Side-chain changes in a minibinder against VapC

The target was the tRNA(fMet)-specific endonuclease VapC from Bacillota.

Target sequence: MVMLDTNMILRYLLNDNEDMALEAEDIIKKGQVYVTIEIIAEVVYVLKGVYSVEREKIKECLLIFLKEVTAVEEEVLKLGIETYARHNLDFPDCILYAYNKIKGYEIKTFDKKLLKLLNQTS

Starting minibinder sequence: FDADNGLARAIAQSLNLQHKLGIKSPEEREAFEREFLRLFREELEELAAEAAEEAGDDSEEGRRRMRRDHEVQEEALRRAKAKILAQ

Backbone model:
Amino acid sequence: MVMLDTNMILRYLLNDNEDMALEAEDIIKKGQVYVTIEIIAEVVYVLKGVYSVEREKIKECLLIFLKEVTAVEEEVLKLGIETYARHNLDFPDCILYAYNKIKGYEIKTFDKKLLKLLNQTS
Amino acid sequence: FDADNGLARAIAQSLNLQHKLGIKSPEEREAFEREFLRLFREELEELAAEAAEEAGDDSEEGRRRMRRDHEVQEEALRRAKAKILAQ
């Protein structure tokens, strides 16, 4: 059982360092590879901040990538990614929203955008 | 095509190339990605067919299996990158 850090995911997807990309590929193709919400949040931050990738494209890329690995808290993660593409919220706030909807946690926040989203009727 | 055959890597590598080449307009970025994905799918189909034939299984099932092969995908990505940069 293996977990990937942020750099392993980025090298695999972007292939901007051939040796590291090959190592990441070898690990992923053997299967039983796990990713966490914290690590995917860092990937989102890099794609948005460094590569200026639009939110919808970040969603498209990551939802496809998640078919190649096993996500811890998969339902929360997927809804967080979808929320990130639809709303102008930072990714951690999208994850809080997803925890509210999937797990029923009450969310305490000072962020007015997140409060507005949490109070919307389904 | 199967939507999962190396598509995440193809999208990400297109984004990396767009970044390196300084492509900023949304229209140009979309056109670049569309062409890169077209080239990738073309190379993937050709390489998968060749690999399936070499393995003695050039059936549709054999070709489908080879399109999922990471080494076949890696070579297809490499060729697509070389072709789009030559344009």

Every structure and effect on binding described here came from computation, not from an experiment.

The first candidate carried three binder changes, p.Leu15Ile, p.His19Arg and p.His70Lys, and was predicted to bind better than the starting design. In helix 1, Ile15 kept the contact with target Val53 and traded Lys57 for Tyr51, while Arg19 added a hydrogen bond to the backbone of target Val50. In helix 4, Lys70 lay against target Glu25 and Lys29, as histidine had, but also formed a salt bridge with Glu68. No single change could take the credit, and all three entered the parent sequence, the best design so far.

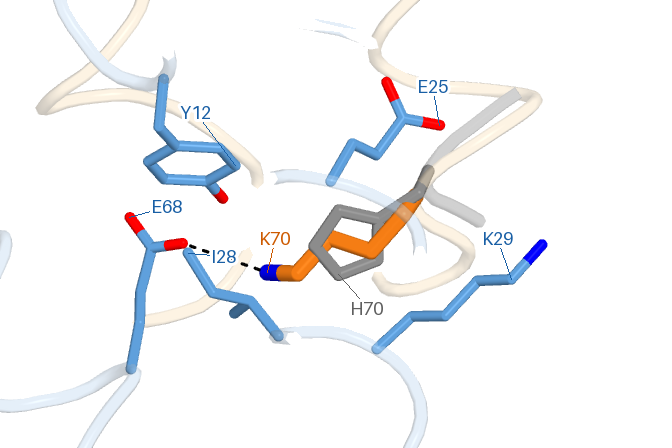
Here p.His70Lys is shown with the old side chain gray, the new one orange, and target residues, including Glu25, Lys29 and Glu68, blue. Each close-up shows one of several predicted models, with close polar atoms joined by dashes; some don't hold up in repeat predictions, and the text doesn't count them.

Next came p.Lys70Phe, and predicted binding was weaker. The ring settled against target Ala21, Leu22 and Glu25, giving up Lys29 and the salt bridge to Glu68. In this parent sequence, a positive charge near those glutamates seemed useful, and Lys70 stayed.

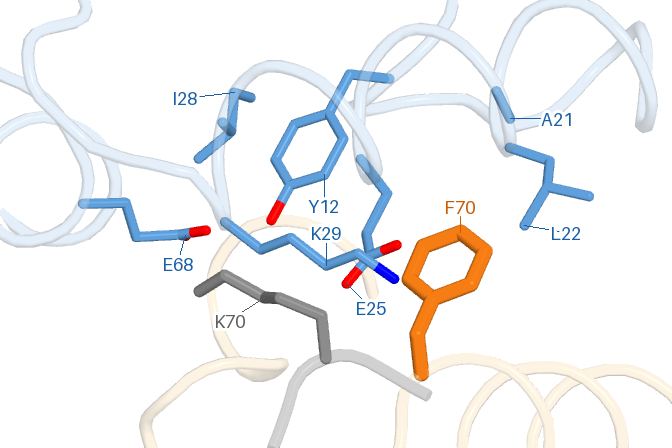
The change p.Lys70Phe appears with target Ala21, Leu22, Glu25, Lys29 and Glu68.

With p.Ala8Phe, in helix 1, the candidate scored far below the parent sequence. Alanine's methyl group had nestled against target Ile64 and Phe65, whereas the variant could not be placed reliably on the target. Phenylalanine suited those hydrophobic neighbors chemically, so the likely trouble was its size.

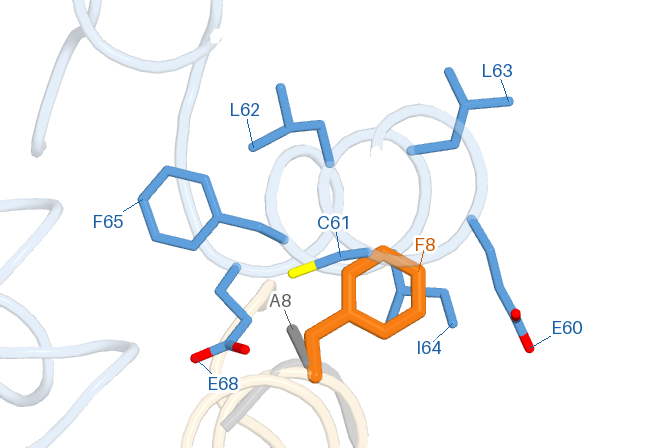
Laid onto the parent's pose, p.Ala8Phe is drawn with target Cys61, Ile64 and Phe65.

The change p.Arg19His restored the original histidine, and the modelled interaction got stronger. His19 still rested on target Tyr51 but lacked the hydrogen bond to Val50. Elsewhere, binder Arg9 gained contact with target Leu13, and binder Arg29 bonded to the backbone of target Ser52. Perhaps the shorter side chain let the surrounding interface settle better. His19 was carried forward with Ile15 and Lys70.

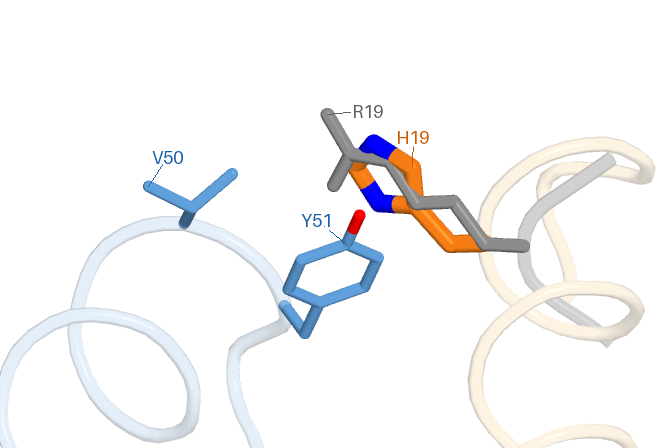
Target Val50 and Tyr51 are shown beside p.Arg19His.

A charge reversal in helix 4, p.Glu74Arg, outperformed the parent sequence in silico. Glutamate had sat against target Leu22 and Glu25, close to the like charge of Glu18. Arginine kept both contacts and formed a salt bridge with Glu25, plausibly turning repulsion into attraction on this acidic patch. Arg74 joined the parent sequence.

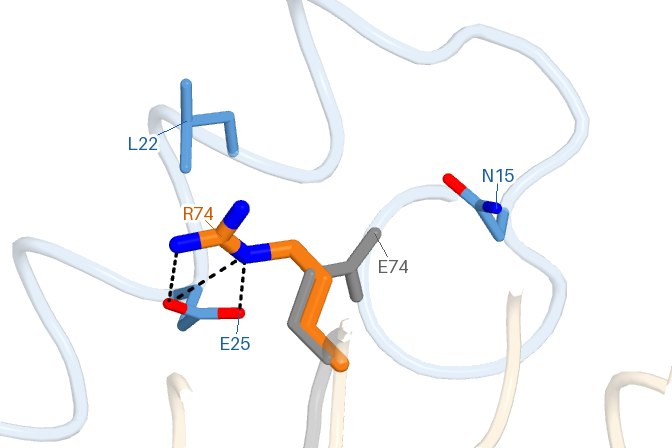
This view shows p.Glu74Arg with target Asn15, Leu22 and Glu25.

Nearby, p.Glu71Ala left predicted binding about the same. Glutamate had paired with target Lys29 while sitting near the negative Glu25, and alanine merely grazed Glu25. Losing an attraction and a repulsion together may have evened out. The parent sequence kept Glu71.

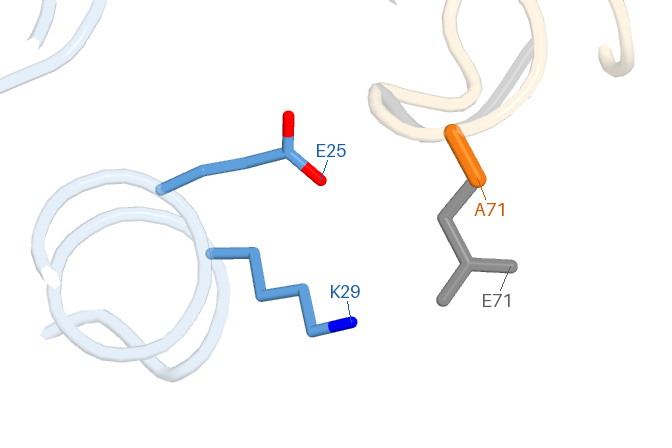
The change p.Glu71Ala is pictured beside target Glu25 and Lys29.

A candidate combining p.Ala12Leu, p.Ile15Tyr and p.Arg29Lys was predicted to bind worse. In helix 1, Ala12 had touched target Leu13 and Leu14; leucine lost Leu14 and reached Leu47, Val53 and Cys61. Tyr15 left target Tyr51 and hydrogen-bonded to Glu54, while Lys29, in helix 2, lost arginine's bonds to the target backbone. Binder Ala8 and Ile11 also lost contacts, suggesting that added bulk had disturbed the seating of helix 1, although no one change could be blamed.

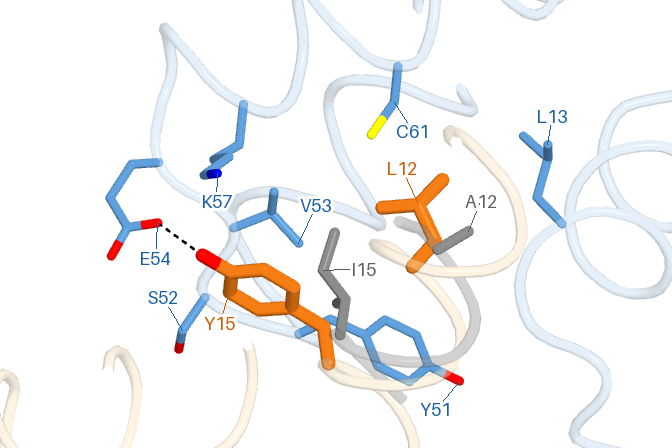
Both p.Ala12Leu and p.Ile15Tyr appear among target Leu13, Tyr51, Val53, Glu54 and Cys61.

On its own, p.Arg29Gln scored about level with the parent sequence. Arginine had hydrogen-bonded to the backbone of target Tyr51 and Ser52, and glutamine found no lasting partner. Those bonds to the loop apparently contributed little, though Arg29 remained in place.

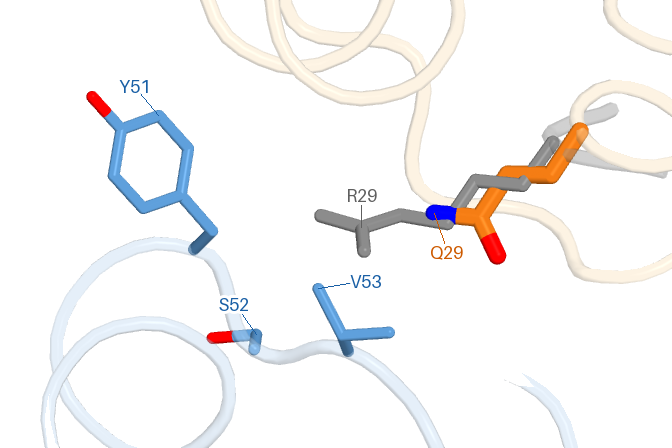
Target Tyr51, Ser52 and Val53 accompany p.Arg29Gln.

Together, p.Ala8Glu, p.Arg9Lys and p.Arg74Lys made predicted binding far weaker, and no dependable model of the complex emerged. Binder Arg9 had lain against target Tyr12 and Leu13, and both arginines had formed salt bridges with Glu25. The lysines preserved charge, so the glutamate facing hydrophobic target Ile64 and Phe65 was the natural suspect, but it was not tested alone.

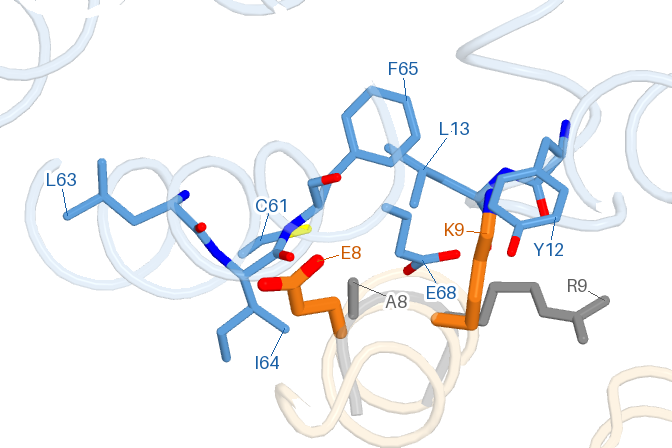
Overlaid on the parent's pose, p.Ala8Glu and p.Arg9Lys are shown with target Tyr12, Leu13, Ile64 and Phe65.

The helix 1 change p.Leu7Tyr made little difference to predicted binding. Tyrosine leaned on target Ile64 just as leucine had, so binder position 7 appeared to have room for a ring that position 8 lacked. With nothing gained, Leu7 stayed.

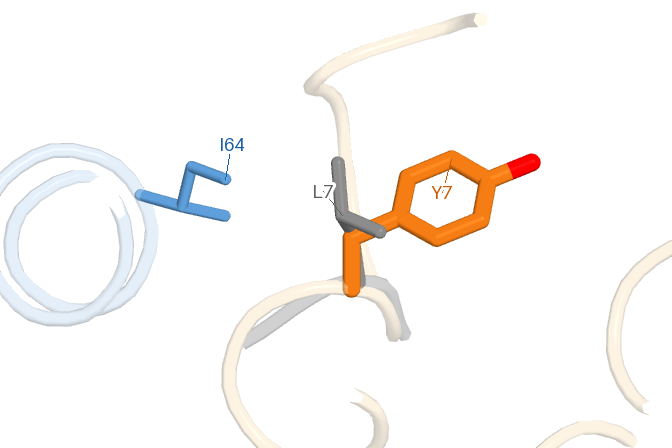
Here p.Leu7Tyr is drawn next to target Ile64.

The candidate with p.Ala12Glu, p.Gln13Arg and p.Arg29Lys underperformed by a wide margin in silico. In the parent sequence, Ala12 had met target Leu13 and Leu14, Gln13 had met Leu14 and Asn15, and Arg29 had reached the loop at Tyr51. The variant had no trustworthy placement, so its contacts could not be read. Burying a charge against the leucines was one plausible cost, though the other changes may have contributed.

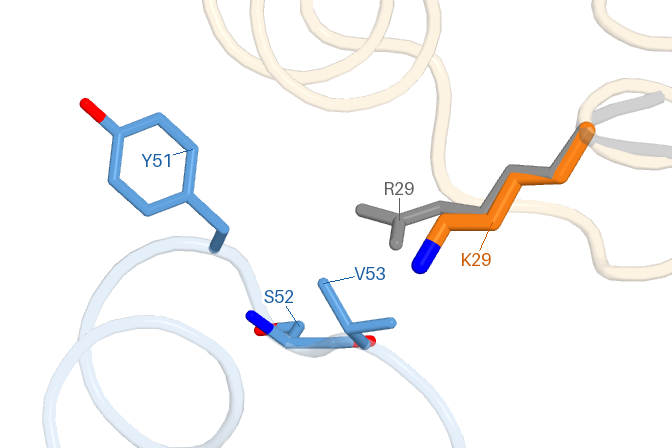
The change p.Arg29Lys is laid onto the parent's pose beside target Tyr51, Ser52 and Val53.

When p.Asn16Gly, p.Arg29Ser and p.Lys70Val came together, the modelled interaction got much weaker. Gly16 only brushed target Leu14, where asparagine had rested, and neither Ser29 nor Val70 kept a stable contact. The binder shifted, with Leu7 losing target Ile64 and Ala8 losing target Phe65, and new polar contacts elsewhere did not compensate. Glycine may have loosened helix 1, but its effect could not be separated from the rest.

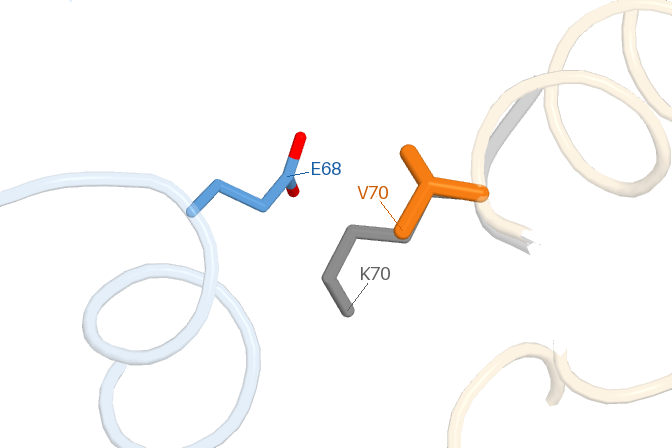
With the old binder laid onto the new pose, p.Lys70Val is shown with target Glu68.

The single change p.Ile11Glu scored far below the parent sequence. From helix 1, isoleucine had fitted against target Lys57, Glu60 and Cys61; with glutamate, the modelling found no convincing arrangement. Despite the nearby lysine, this site seemed to need a nonpolar side chain, and a carboxylate would probably have been partly buried and repelled by Glu60.

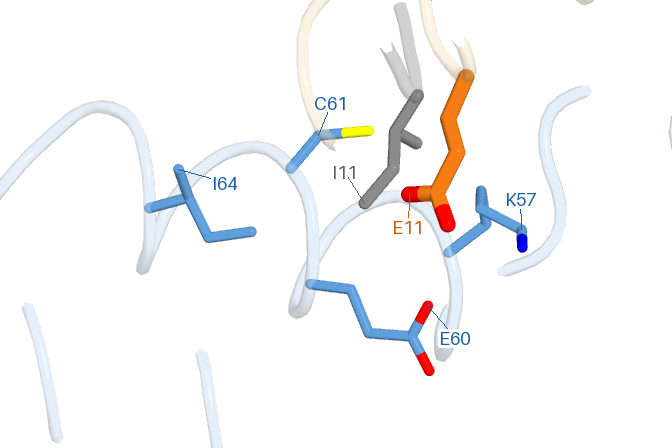
Target Lys57, Glu60, Cys61 and Ile64 are drawn around p.Ile11Glu.

Then p.Lys70Phe returned, now alongside His19 and Arg74, and predicted binding was essentially unchanged. The ring lay against target Tyr12, Glu25, Ile28 and Lys29, without lysine's hydrogen bond to Tyr12 or salt bridge to Glu68. The same change had been costly earlier. Perhaps the ring's different seat compensated, or Arg74 now supplied enough positive charge. The parent sequence retained lysine.

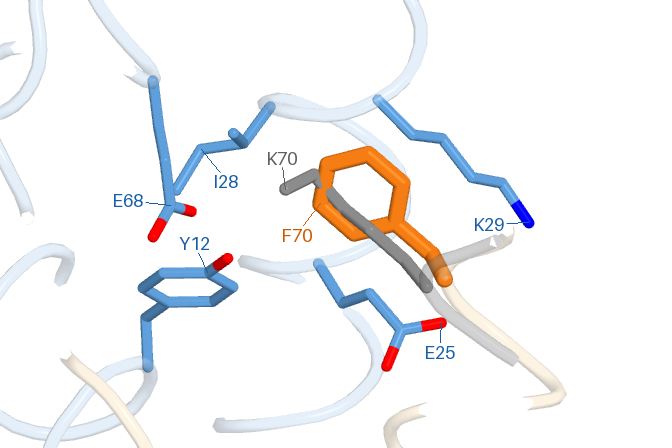
This view shows p.Lys70Phe with target Tyr12, Glu25, Ile28, Lys29 and Glu68.

With p.Asn16Ser, in helix 1, the candidate was predicted to bind about as well as the parent sequence. Serine preserved the contact with target Leu14, suggesting that a smaller polar residue was enough there. It was not carried forward.

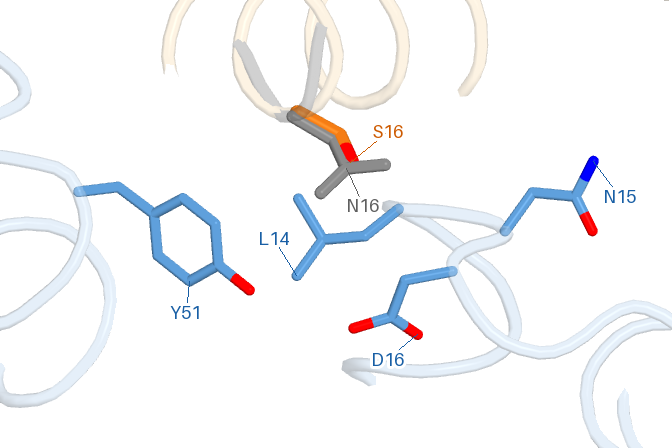
The change p.Asn16Ser appears with target Leu14, Asn15, Asp16 and Tyr51.

Shortening three side chains through p.Ala8Gly, p.Gln13Ser and p.Glu33Asp gave much weaker predicted binding. Gly8 lost target Phe65 and scarcely reached Ile64, while Ser13 only skimmed target Leu14 and Asn15. In helix 2, Asp33 kept the salt bridge to target Lys57. Thinner packing along helix 1, together with glycine's flexibility, offered a likely explanation, without singling out one change.

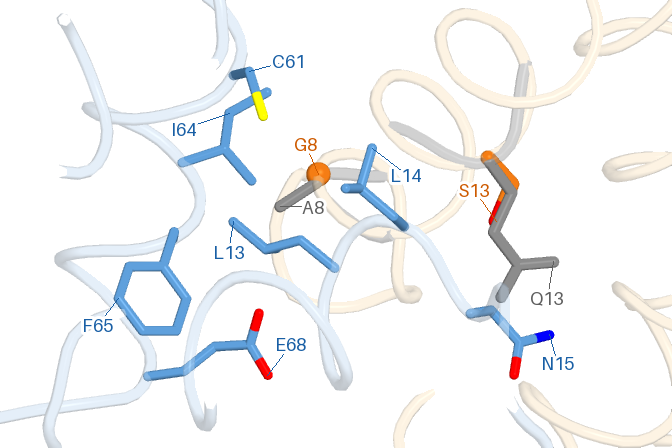
Both p.Ala8Gly and p.Gln13Ser are pictured with target Leu13, Leu14, Asn15, Ile64 and Phe65.

The combination of p.Leu7Val, p.Glu33Asp and p.Lys70Ile roughly matched the parent sequence in silico and was not adopted. Val7 still touched target Ile64, and Asp33 still paired with target Lys57. Ile70 lay against target Tyr12, Glu25 and Lys29 without the salt bridge to Glu68. Tolerance of Asp33 here hinted that the previous candidate had suffered mainly from its helix 1 changes.

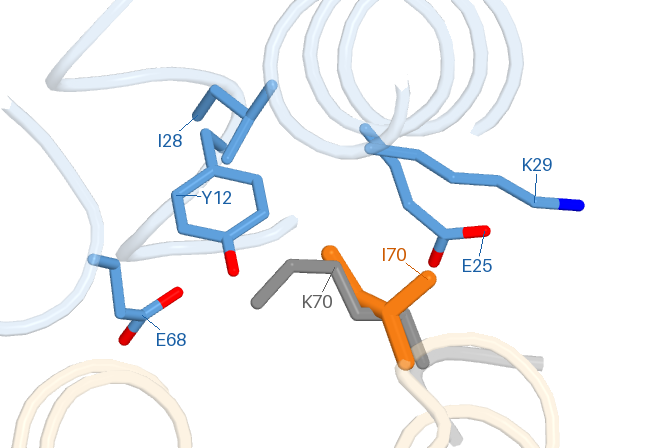
Here p.Lys70Ile is drawn with target Tyr12, Glu25, Ile28, Lys29 and Glu68.

The best design overall was the fifth candidate, which carried p.Leu15Ile, p.His70Lys and p.Glu74Arg and was predicted to bind far better than the starting design.

Its sequence: FDADNGLARAIAQSINLQHKLGIKSPEEREAFEREFLRLFREELEELAAEAAEEAGDDSEEGRRRMRRDKEVQREALRRAKAKILAQ

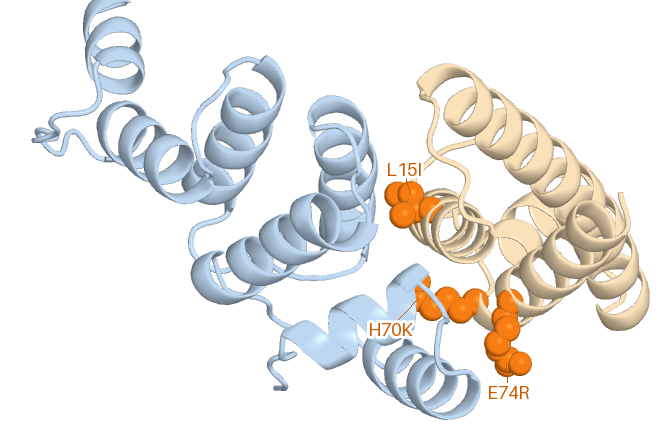
The whole complex is shown with the target pale blue, the binder pale orange, and side chains that differ from the start as orange spheres.

Taken together, the predictions favored a closely seated helix 1, with a small alanine at binder position 8 against target Ile64 and Phe65, and a hydrophobic isoleucine at 11 against target Lys57, Glu60 and Cys61. At binder position 19, histidine was preferred to arginine. The binder's Arg9, Ala12, Gln13 and Ile15 also lined this face, though the evidence for them came only from combined changes. On helix 4, the predictions favored positive charge toward the target's glutamates, most clearly arginine at 74 facing Glu25.

There was more freedom at binder positions 7, 29 and 71, while 16 accepted serine and 33 appeared to accept either acidic residue. Position 70 tolerated large hydrophobic side chains once His19 and Arg74 were present. The predictions argued against a bulky ring at 8 and an acidic residue at 11 or 74. Less directly, they also warned against glutamate at 8 or 12, added bulk at 12 and 15, and glycine within helix 1.